Editing a minibinder against a DUF503 protein

The target was a DUF503 domain-containing protein from the bacterial phylum Chloroflexota. Its site consisted of neighboring strands and a loop beside them, and the binder was a helical minibinder of 82 residues. All structures, and every judgment that an edit strengthened, weakened or preserved binding, were computed rather than measured.

Target sequence: MPSLLIMVIGACTIELYLHDPDTLKDKRSVLKGLLARLCKEFTISAAEVGLHDAHHAATIGCAIVSTSAAHAQNLLDHVVAWIETNRPDLDVVDHHIEIIHFSSASGE

Starting binder: SAEENIKRLARLYRFLKKKGFSEEEAYEDLREIAAAYLKEDPELLHEFSGEDATEITDEGFDRLYERIKEEAEEMEAEEAAQ

Backbone model:
């Protein structure tokens, strides 16, 4: 039987290397611009989630709510690809995508 | 966790080497970046610099750097075995 409610949370962490910033203020400005652009281009929540005090590295996280694991996976793959295409000043060192299933039948 | 952070640093080490960084350049970048990790991971800090440390020591980072390279070599070996 189909569930009345099918929900997934797509979560992604993206490890970035940043070549250009001379100061932490410059790094934070770069990341603020990136995060704002990602939220505008995609229907996601995004934030810096780690390495706040490193000049040349950052961890960002993003998340989406969806009814389809395939949709969530594809969208997060596109987020990573978008960064690689539109921000050649940044390098994606690694990323990890996790799909969290939340069904009414099994709970959380 | 300390294990997860060593793996993340090892992936960064491999990335820097693929970009052509020398050992000296990789060491310098990783020292700063590891310091940021250790602010959020006291267990790892204490393992390499002692129970009362508030910052990683030069000797502590030298030991951590070797552990990072060991982890990177293990990752390379696992990929080659597949």
């Amino acid at each position: 039987m189909p569930s009345l409610l099918i929900m997934v949370i797509g979560a992604c962490t993206i490890e970035l290397y940043l070549h250009d910033p001379d100061t932490l203020k410059d790094k934070r400005s770069v990341l603020k611009g990136l995060l704002a652009r990602l939220c505008k281009e995609f229907t996601i929540s995004a934030a810096e989630v780690g390495l706040h005090d490193a000049h040349h590295a950052a961890t960002i996280g993003c998340a989406i709510v969806s009814t389809s694991a395939a949709h969530a996976q594809n969208l997060l793959d596109h987020v990573v690809a978008w960064i690689e295409t539109n921000r050649p000043d940044l390098d994606v060192v690694d990323h990890h995508i996790e799909i969290i299933h939340f069904s009414s039948a099994s709970g959380e | 966790s300390a294990e997860e952070n060593i793996k993340r640093l090892a992936r960064l080490y491999r990335f820097l080497k693929k970009k052509g960084f020398s050992e000296e350049e990789a060491y310098e970048d990783l020292r700063e970046i590891a310091a940021a990790y250790l602010k959020e991971d006291p267990e790892l800090l204490h393992e390499f610099s002692g129970e009362d440390a508030t910052e990683i020591t030069d000797e502590g980072f030298d030991r951590l750097y070797e552990r990072i390279k060991e982890e990177a070599e293990e990752m390379e070996a696992e990929e080659a075995a597949q």

In the starting model, the binder's first helix lay along the target's strands, where binder Arg8, Arg11 and Lys19 formed salt bridges with target Glu15, Asp94 and Asp91, respectively. Its second helix met the target loop carrying Leu51, Asp53, Ala54 and His55. Both helices touched target Tyr17. Each mutant was made from the best binder so far, the working design, and compared with it.

The predicted outcome of Lys19Met/Asp29Lys was a large loss of binding. Binder Lys19 had paired with target Asp91, while Asp29, on the binder's second helix, had hydrogen-bonded to target Tyr17 and rested against it. The mutant could not be placed reliably on the target. Removing one charge and reversing another may have disrupted both pairings, but neither edit could be singled out.

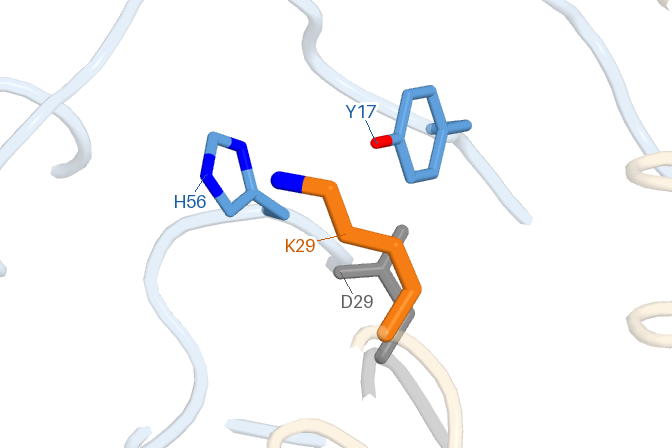
Asp29Lys near target Tyr17 and His56, with the old side chain in gray, the new one in orange and target residues in blue. Dashes in these pictures mark polar contacts in a single prediction; the text counts only contacts that most of the models share.

The effect of Arg8Ile on predicted binding was severely detrimental. Besides its salt bridge to target Glu15, the arginine had made a hydrogen bond to target Thr59. With isoleucine, no dependable complex emerged. A short, nonpolar side chain can offer neither interaction, which probably explained the loss.

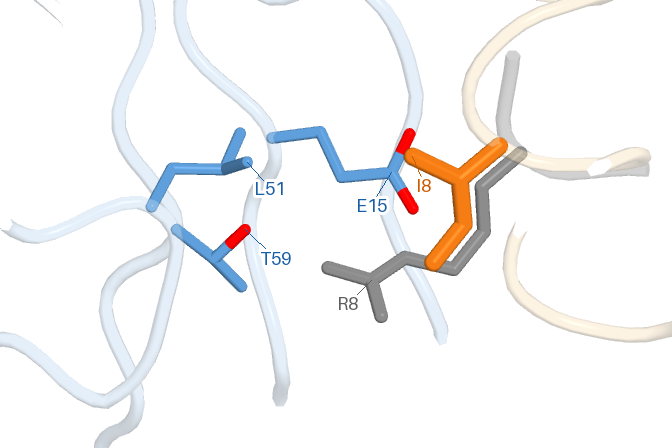
Arg8Ile with target Glu15, Leu51 and Thr59.

Following Tyr37Trp, the binder was expected to bind about as strongly as before. Either ring, projecting from the second helix, lay against target Leu51. Binder Ile33 and Glu40 picked up contacts along the target loop, while binder Arg8 lost its hydrogen bond to target Thr59. The larger ring apparently offered no net advantage, and tyrosine stayed.

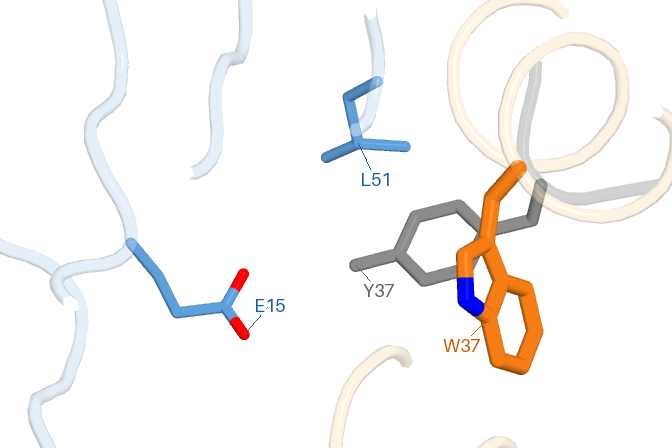
Tyr37Trp with target Glu15 and Leu51.

The computed outcome of Arg8Tyr/Leu12Pro was a loss of binding. Tyrosine only grazed target Glu15, where arginine had formed a salt bridge, and proline hardly reached target Val93, which leucine had covered. Proline also tends to disrupt helices, so both edits were plausible culprits. The contacts did not explain why this pair cost less than Arg8Ile alone.

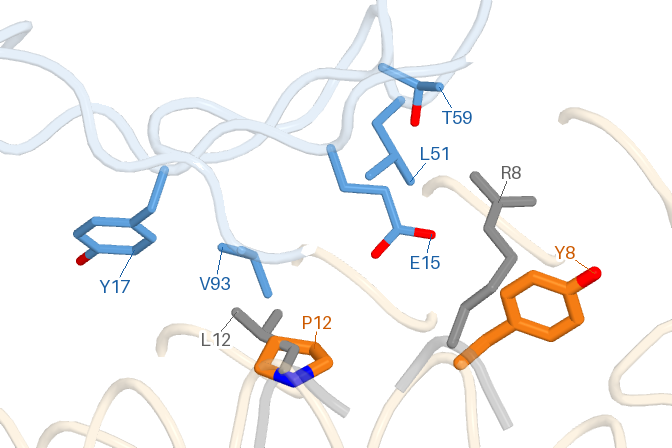
Arg8Tyr/Leu12Pro with target Glu15, Tyr17, Leu51, Thr59 and Val93.

The modelled effect of Phe21Trp/Glu32Asp on binding was detrimental. In a binder loop, tryptophan settled against target Tyr17, which phenylalanine had only brushed. On the second helix, aspartate kept glutamate's hydrogen bond to target His55 and also bonded to its backbone, but gave up packing against it. Binder Arg8 also let go of target Thr59. These mixed changes gave no clear cause, and the starting binder remained the working design.

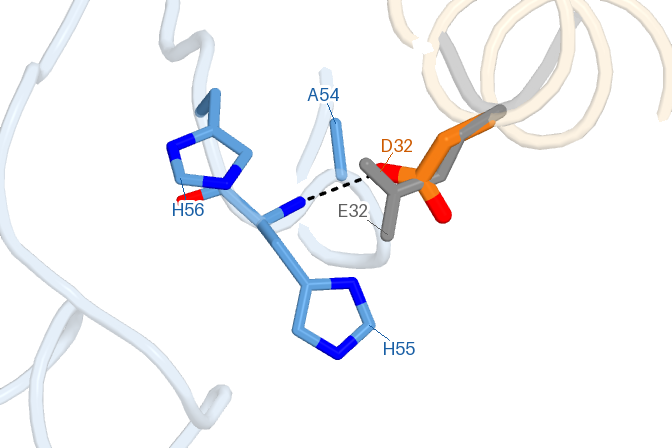
Glu32Asp with target Ala54, His55 and His56.

Following Phe15His/Glu32Asp, the binder was predicted to bind more strongly. On the first helix, binder Phe15 had leaned on target Tyr17, Asp91 and Val93. Histidine stayed against the latter two and added a hydrogen bond to Asp91, while binder Leu12 and Ile33 took up contact with the tyrosine. Binder Asp32 again bonded to the side chain and backbone of target His55, this time keeping the packing too. A ring that can donate a hydrogen bond plausibly suited the acidic neighbor, although neither edit was tested alone. Both entered the working design.

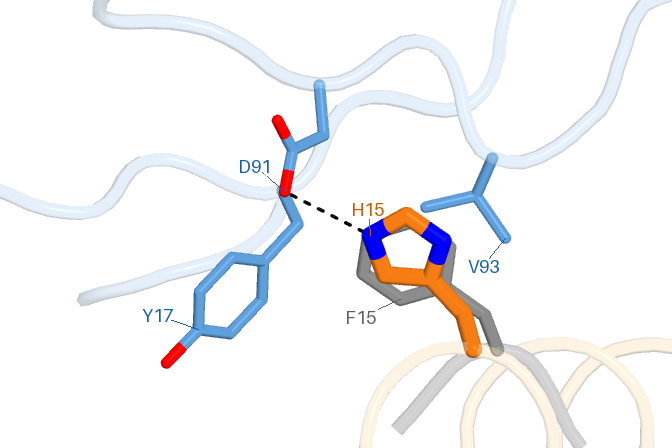
Phe15His with target Tyr17, Asp91 and Val93.

The outcome of His15Asp/Glu40Phe was a steep drop in predicted binding. Binder His15 had hydrogen-bonded to target Asp91, and binder Glu40, on the second helix, to the backbone of target Leu51. The mutant had no trustworthy bound arrangement. An aspartate facing another aspartate would probably be repelled, though the phenylalanine may have contributed as well.

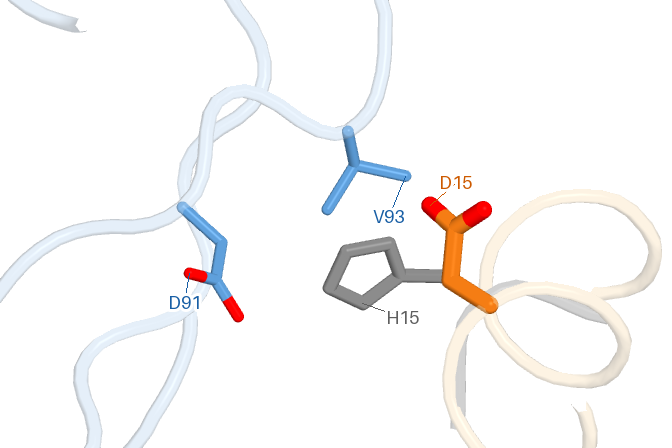
His15Asp laid onto the earlier design's pose, with target Asp91 and Val93.

The effect of Asp29Met/Ala36Met on computed binding was strongly unfavorable. Binder Asp29 had hydrogen-bonded to target Tyr17, and Ala36, farther along the same binder helix, had nestled against target Leu51 and Ala54. The mutant's position was too uncertain to give new contacts. It may have suffered from losing a polar partner, from crowding the target loop, or from both.

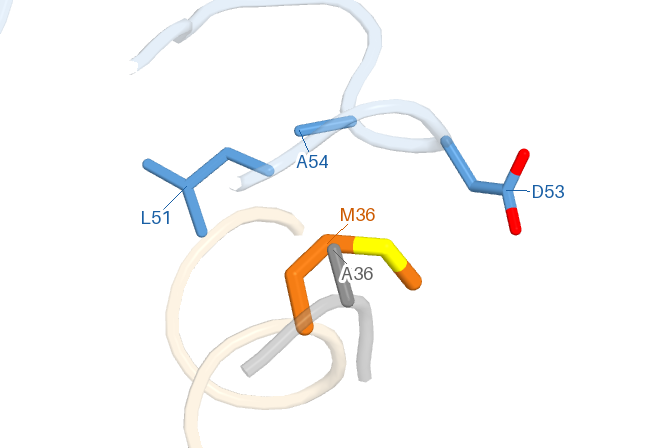
Ala36Met with target Leu51, Asp53 and Ala54.

Following Leu16Trp, the binder was expected to bind far more weakly. This first-helix leucine had rested on target Tyr17, and with tryptophan the model found no convincing fit. The double ring was probably too bulky for the space beside the tyrosine.

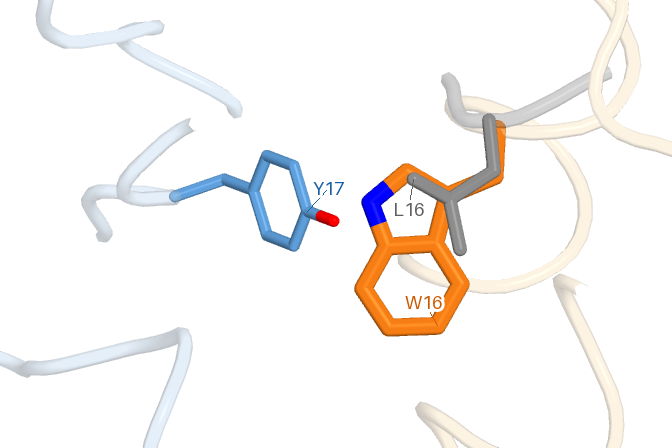
Leu16Trp with target Tyr17.

The predicted outcome of Ala36Met/Lys39Phe was a large loss of binding. The edits replaced the small alanine facing target Leu51 and Ala54 and removed a second-helix salt bridge to target Asp53, leaving no reliable complex. Both mutants containing Ala36Met had now fared badly, suggesting limited room there, but each had also lost a polar contact. The working design was unchanged.

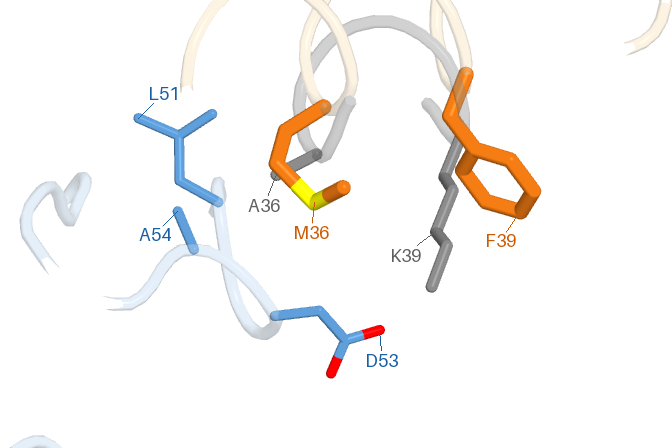
Ala36Met/Lys39Phe with target Leu51, Asp53 and Ala54.

The effect of Asp29Glu on modelled binding was favorable. Aspartate had hydrogen-bonded only to target Tyr17, whereas glutamate bonded to and packed against both Tyr17 and target His56. Binder Lys19 also gained packing with target Asp91. One extra methylene group apparently let the same charge reach from the target's strand to its loop. The edit joined the working design.

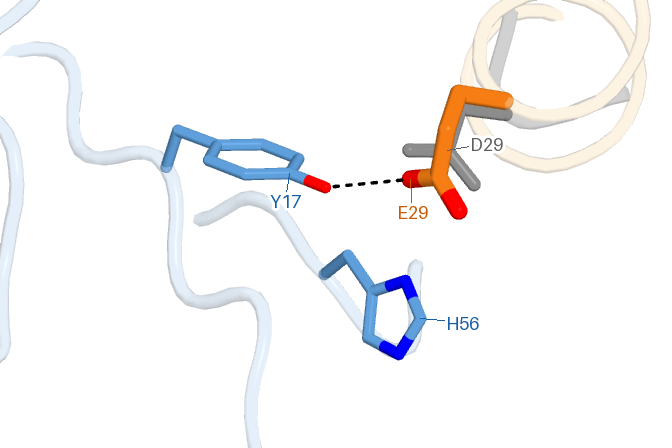
Asp29Glu with target Tyr17 and His56.

Following Glu29Lys, the binder was predicted to bind more weakly. Lysine merely skimmed target Tyr17, and glutamate's hydrogen bonds to that residue and target His56 disappeared. Lysine is long but cannot accept hydrogen bonds when charged, so the position seemed to need an acceptor as well as reach. Glutamate stayed.

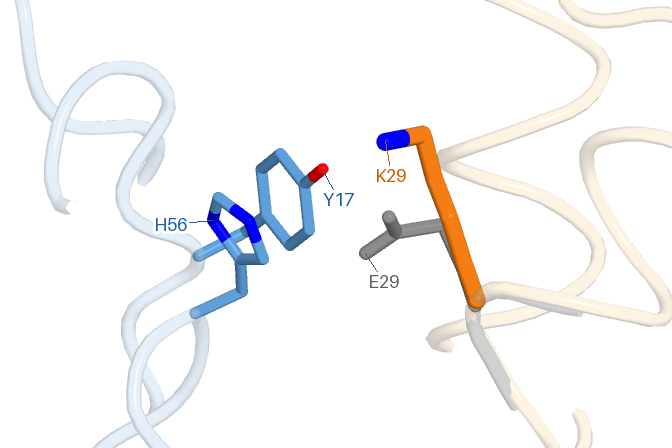
Glu29Lys with target Tyr17 and His56.

The computed outcome of Leu12Phe/Leu16Phe was a gain in binding. Binder Leu12 had touched target Tyr17 and Val93, whereas phenylalanine spread across target Glu15, Leu51, Ala57 and Val93. Binder Phe16 kept leucine's contact with target Tyr17, and binder Ile33 traded that tyrosine for target Leu51. The broader coverage by binder Phe12 was a plausible explanation, but the edits were not separated. Both were carried into the working design.

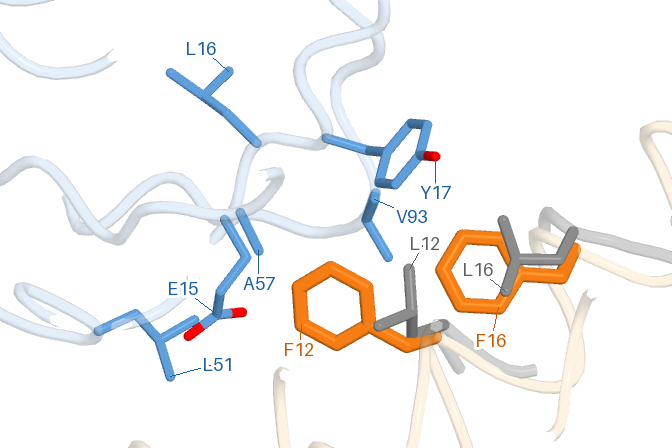
Leu12Phe/Leu16Phe with target Glu15, Leu16, Tyr17, Leu51, Ala57 and Val93.

The effect of Phe12Leu/Asp32Ser on predicted binding was detrimental. The restored leucine reached only target Val93, and serine kept none of aspartate's hold on target His55. Contacts gained elsewhere, including the hydrogen bond from binder Arg8 to target Thr59, evidently did not compensate. Both smaller side chains seemed to fall short of their partners.

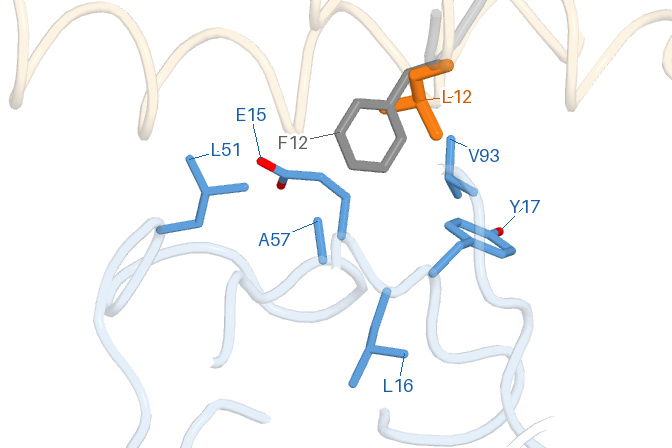
Phe12Leu with target Glu15, Leu16, Tyr17, Leu51, Ala57 and Val93.

Following Asp32Phe/Lys39Asn, the binder was expected to bind much more weakly. Phenylalanine made no lasting contact where aspartate had engaged target His55, and asparagine reduced the salt bridge with target Asp53 to a hydrogen bond. Taken together, the edits suggested that charged side chains suited this edge of the target loop.

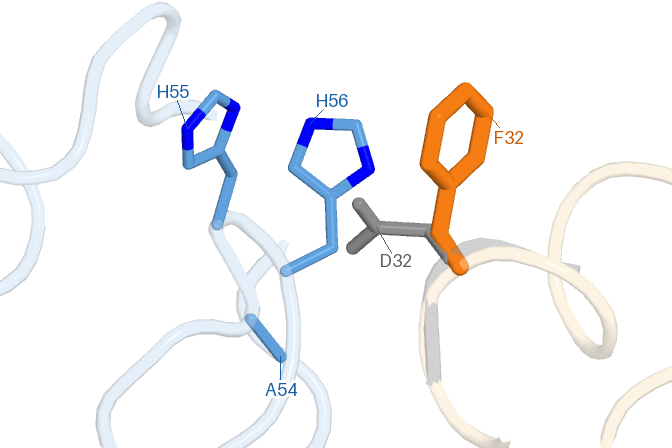
Asp32Phe with target Ala54, His55 and His56.

The outcome of Asn5Thr/Glu74Ala was no real change in predicted binding. These positions, on the binder's first and fourth helices, had no persistent contact with the target before or after, which probably explained the result. The edits were not kept.

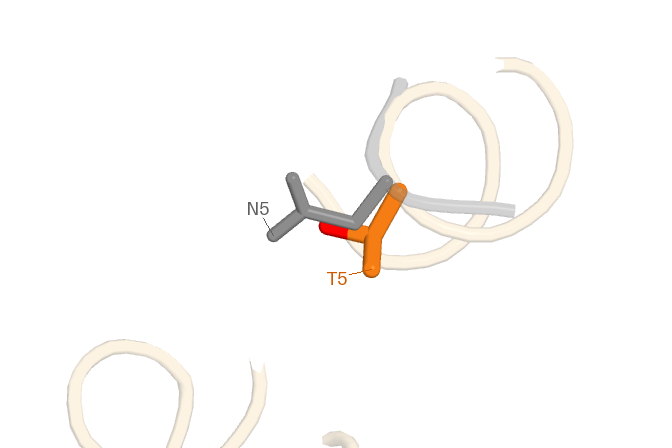
Asn5Thr, with no target residue close enough to be drawn.

The best design overall was therefore Leu12Phe/Phe15His/Leu16Phe/Asp29Glu/Glu32Asp. It was predicted to bind far better than the starting binder, and its interface was modelled with confidence.

Final binder: SAEENIKRLARFYRHFKKKGFSEEEAYEELRDIAAAYLKEDPELLHEFSGEDATEITDEGFDRLYERIKEEAEEMEAEEAAQ

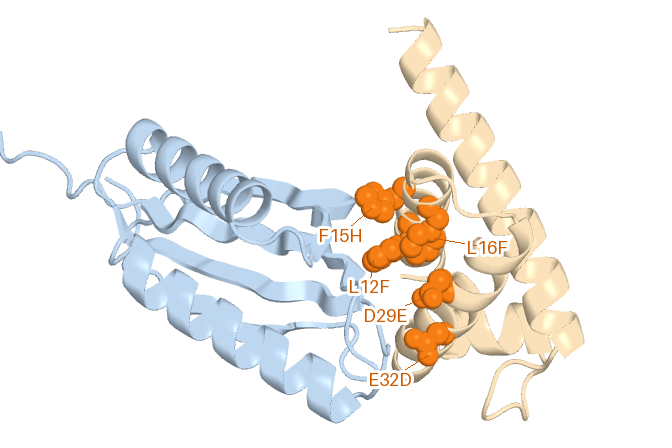
The whole final complex, with the target in pale blue, the binder in pale orange and side chains that differ from the start as orange spheres.

Along the binder's first helix, the predictions favored rings flanked by positive charges. Binder Arg8, Arg11 and Lys19 paired with target Glu15, Asp94 and Asp91, although only Arg8 was edited alone and Arg11 was never changed. Between them, binder Phe12 covered the patch around target Leu51, Ala57 and Val93, binder Phe16 met target Tyr17, and binder His15 offered a hydrogen bond to target Asp91.

On the second helix, they favored glutamate at binder position 29, long enough to reach target Tyr17 and His56, and this was the only gain traced to a single edit. Paired edits supported binder Asp32 against target His55, a small binder Ala36 beside the loop, and binder Lys39 opposite target Asp53. Binder Ile33 and Tyr37 covered target Leu51, with tryptophan serving about as well as the tyrosine.

The clearest things to avoid in the binder were isoleucine at position 8, tryptophan at 16 and lysine at 29. Less directly, the predictions also argued against proline at 12, an acid at 15, extra bulk at 36, and removing the charges at 32 and 39. Overall, they favored keeping the polar pairings intact while adjusting side-chain size to fit the surface between them.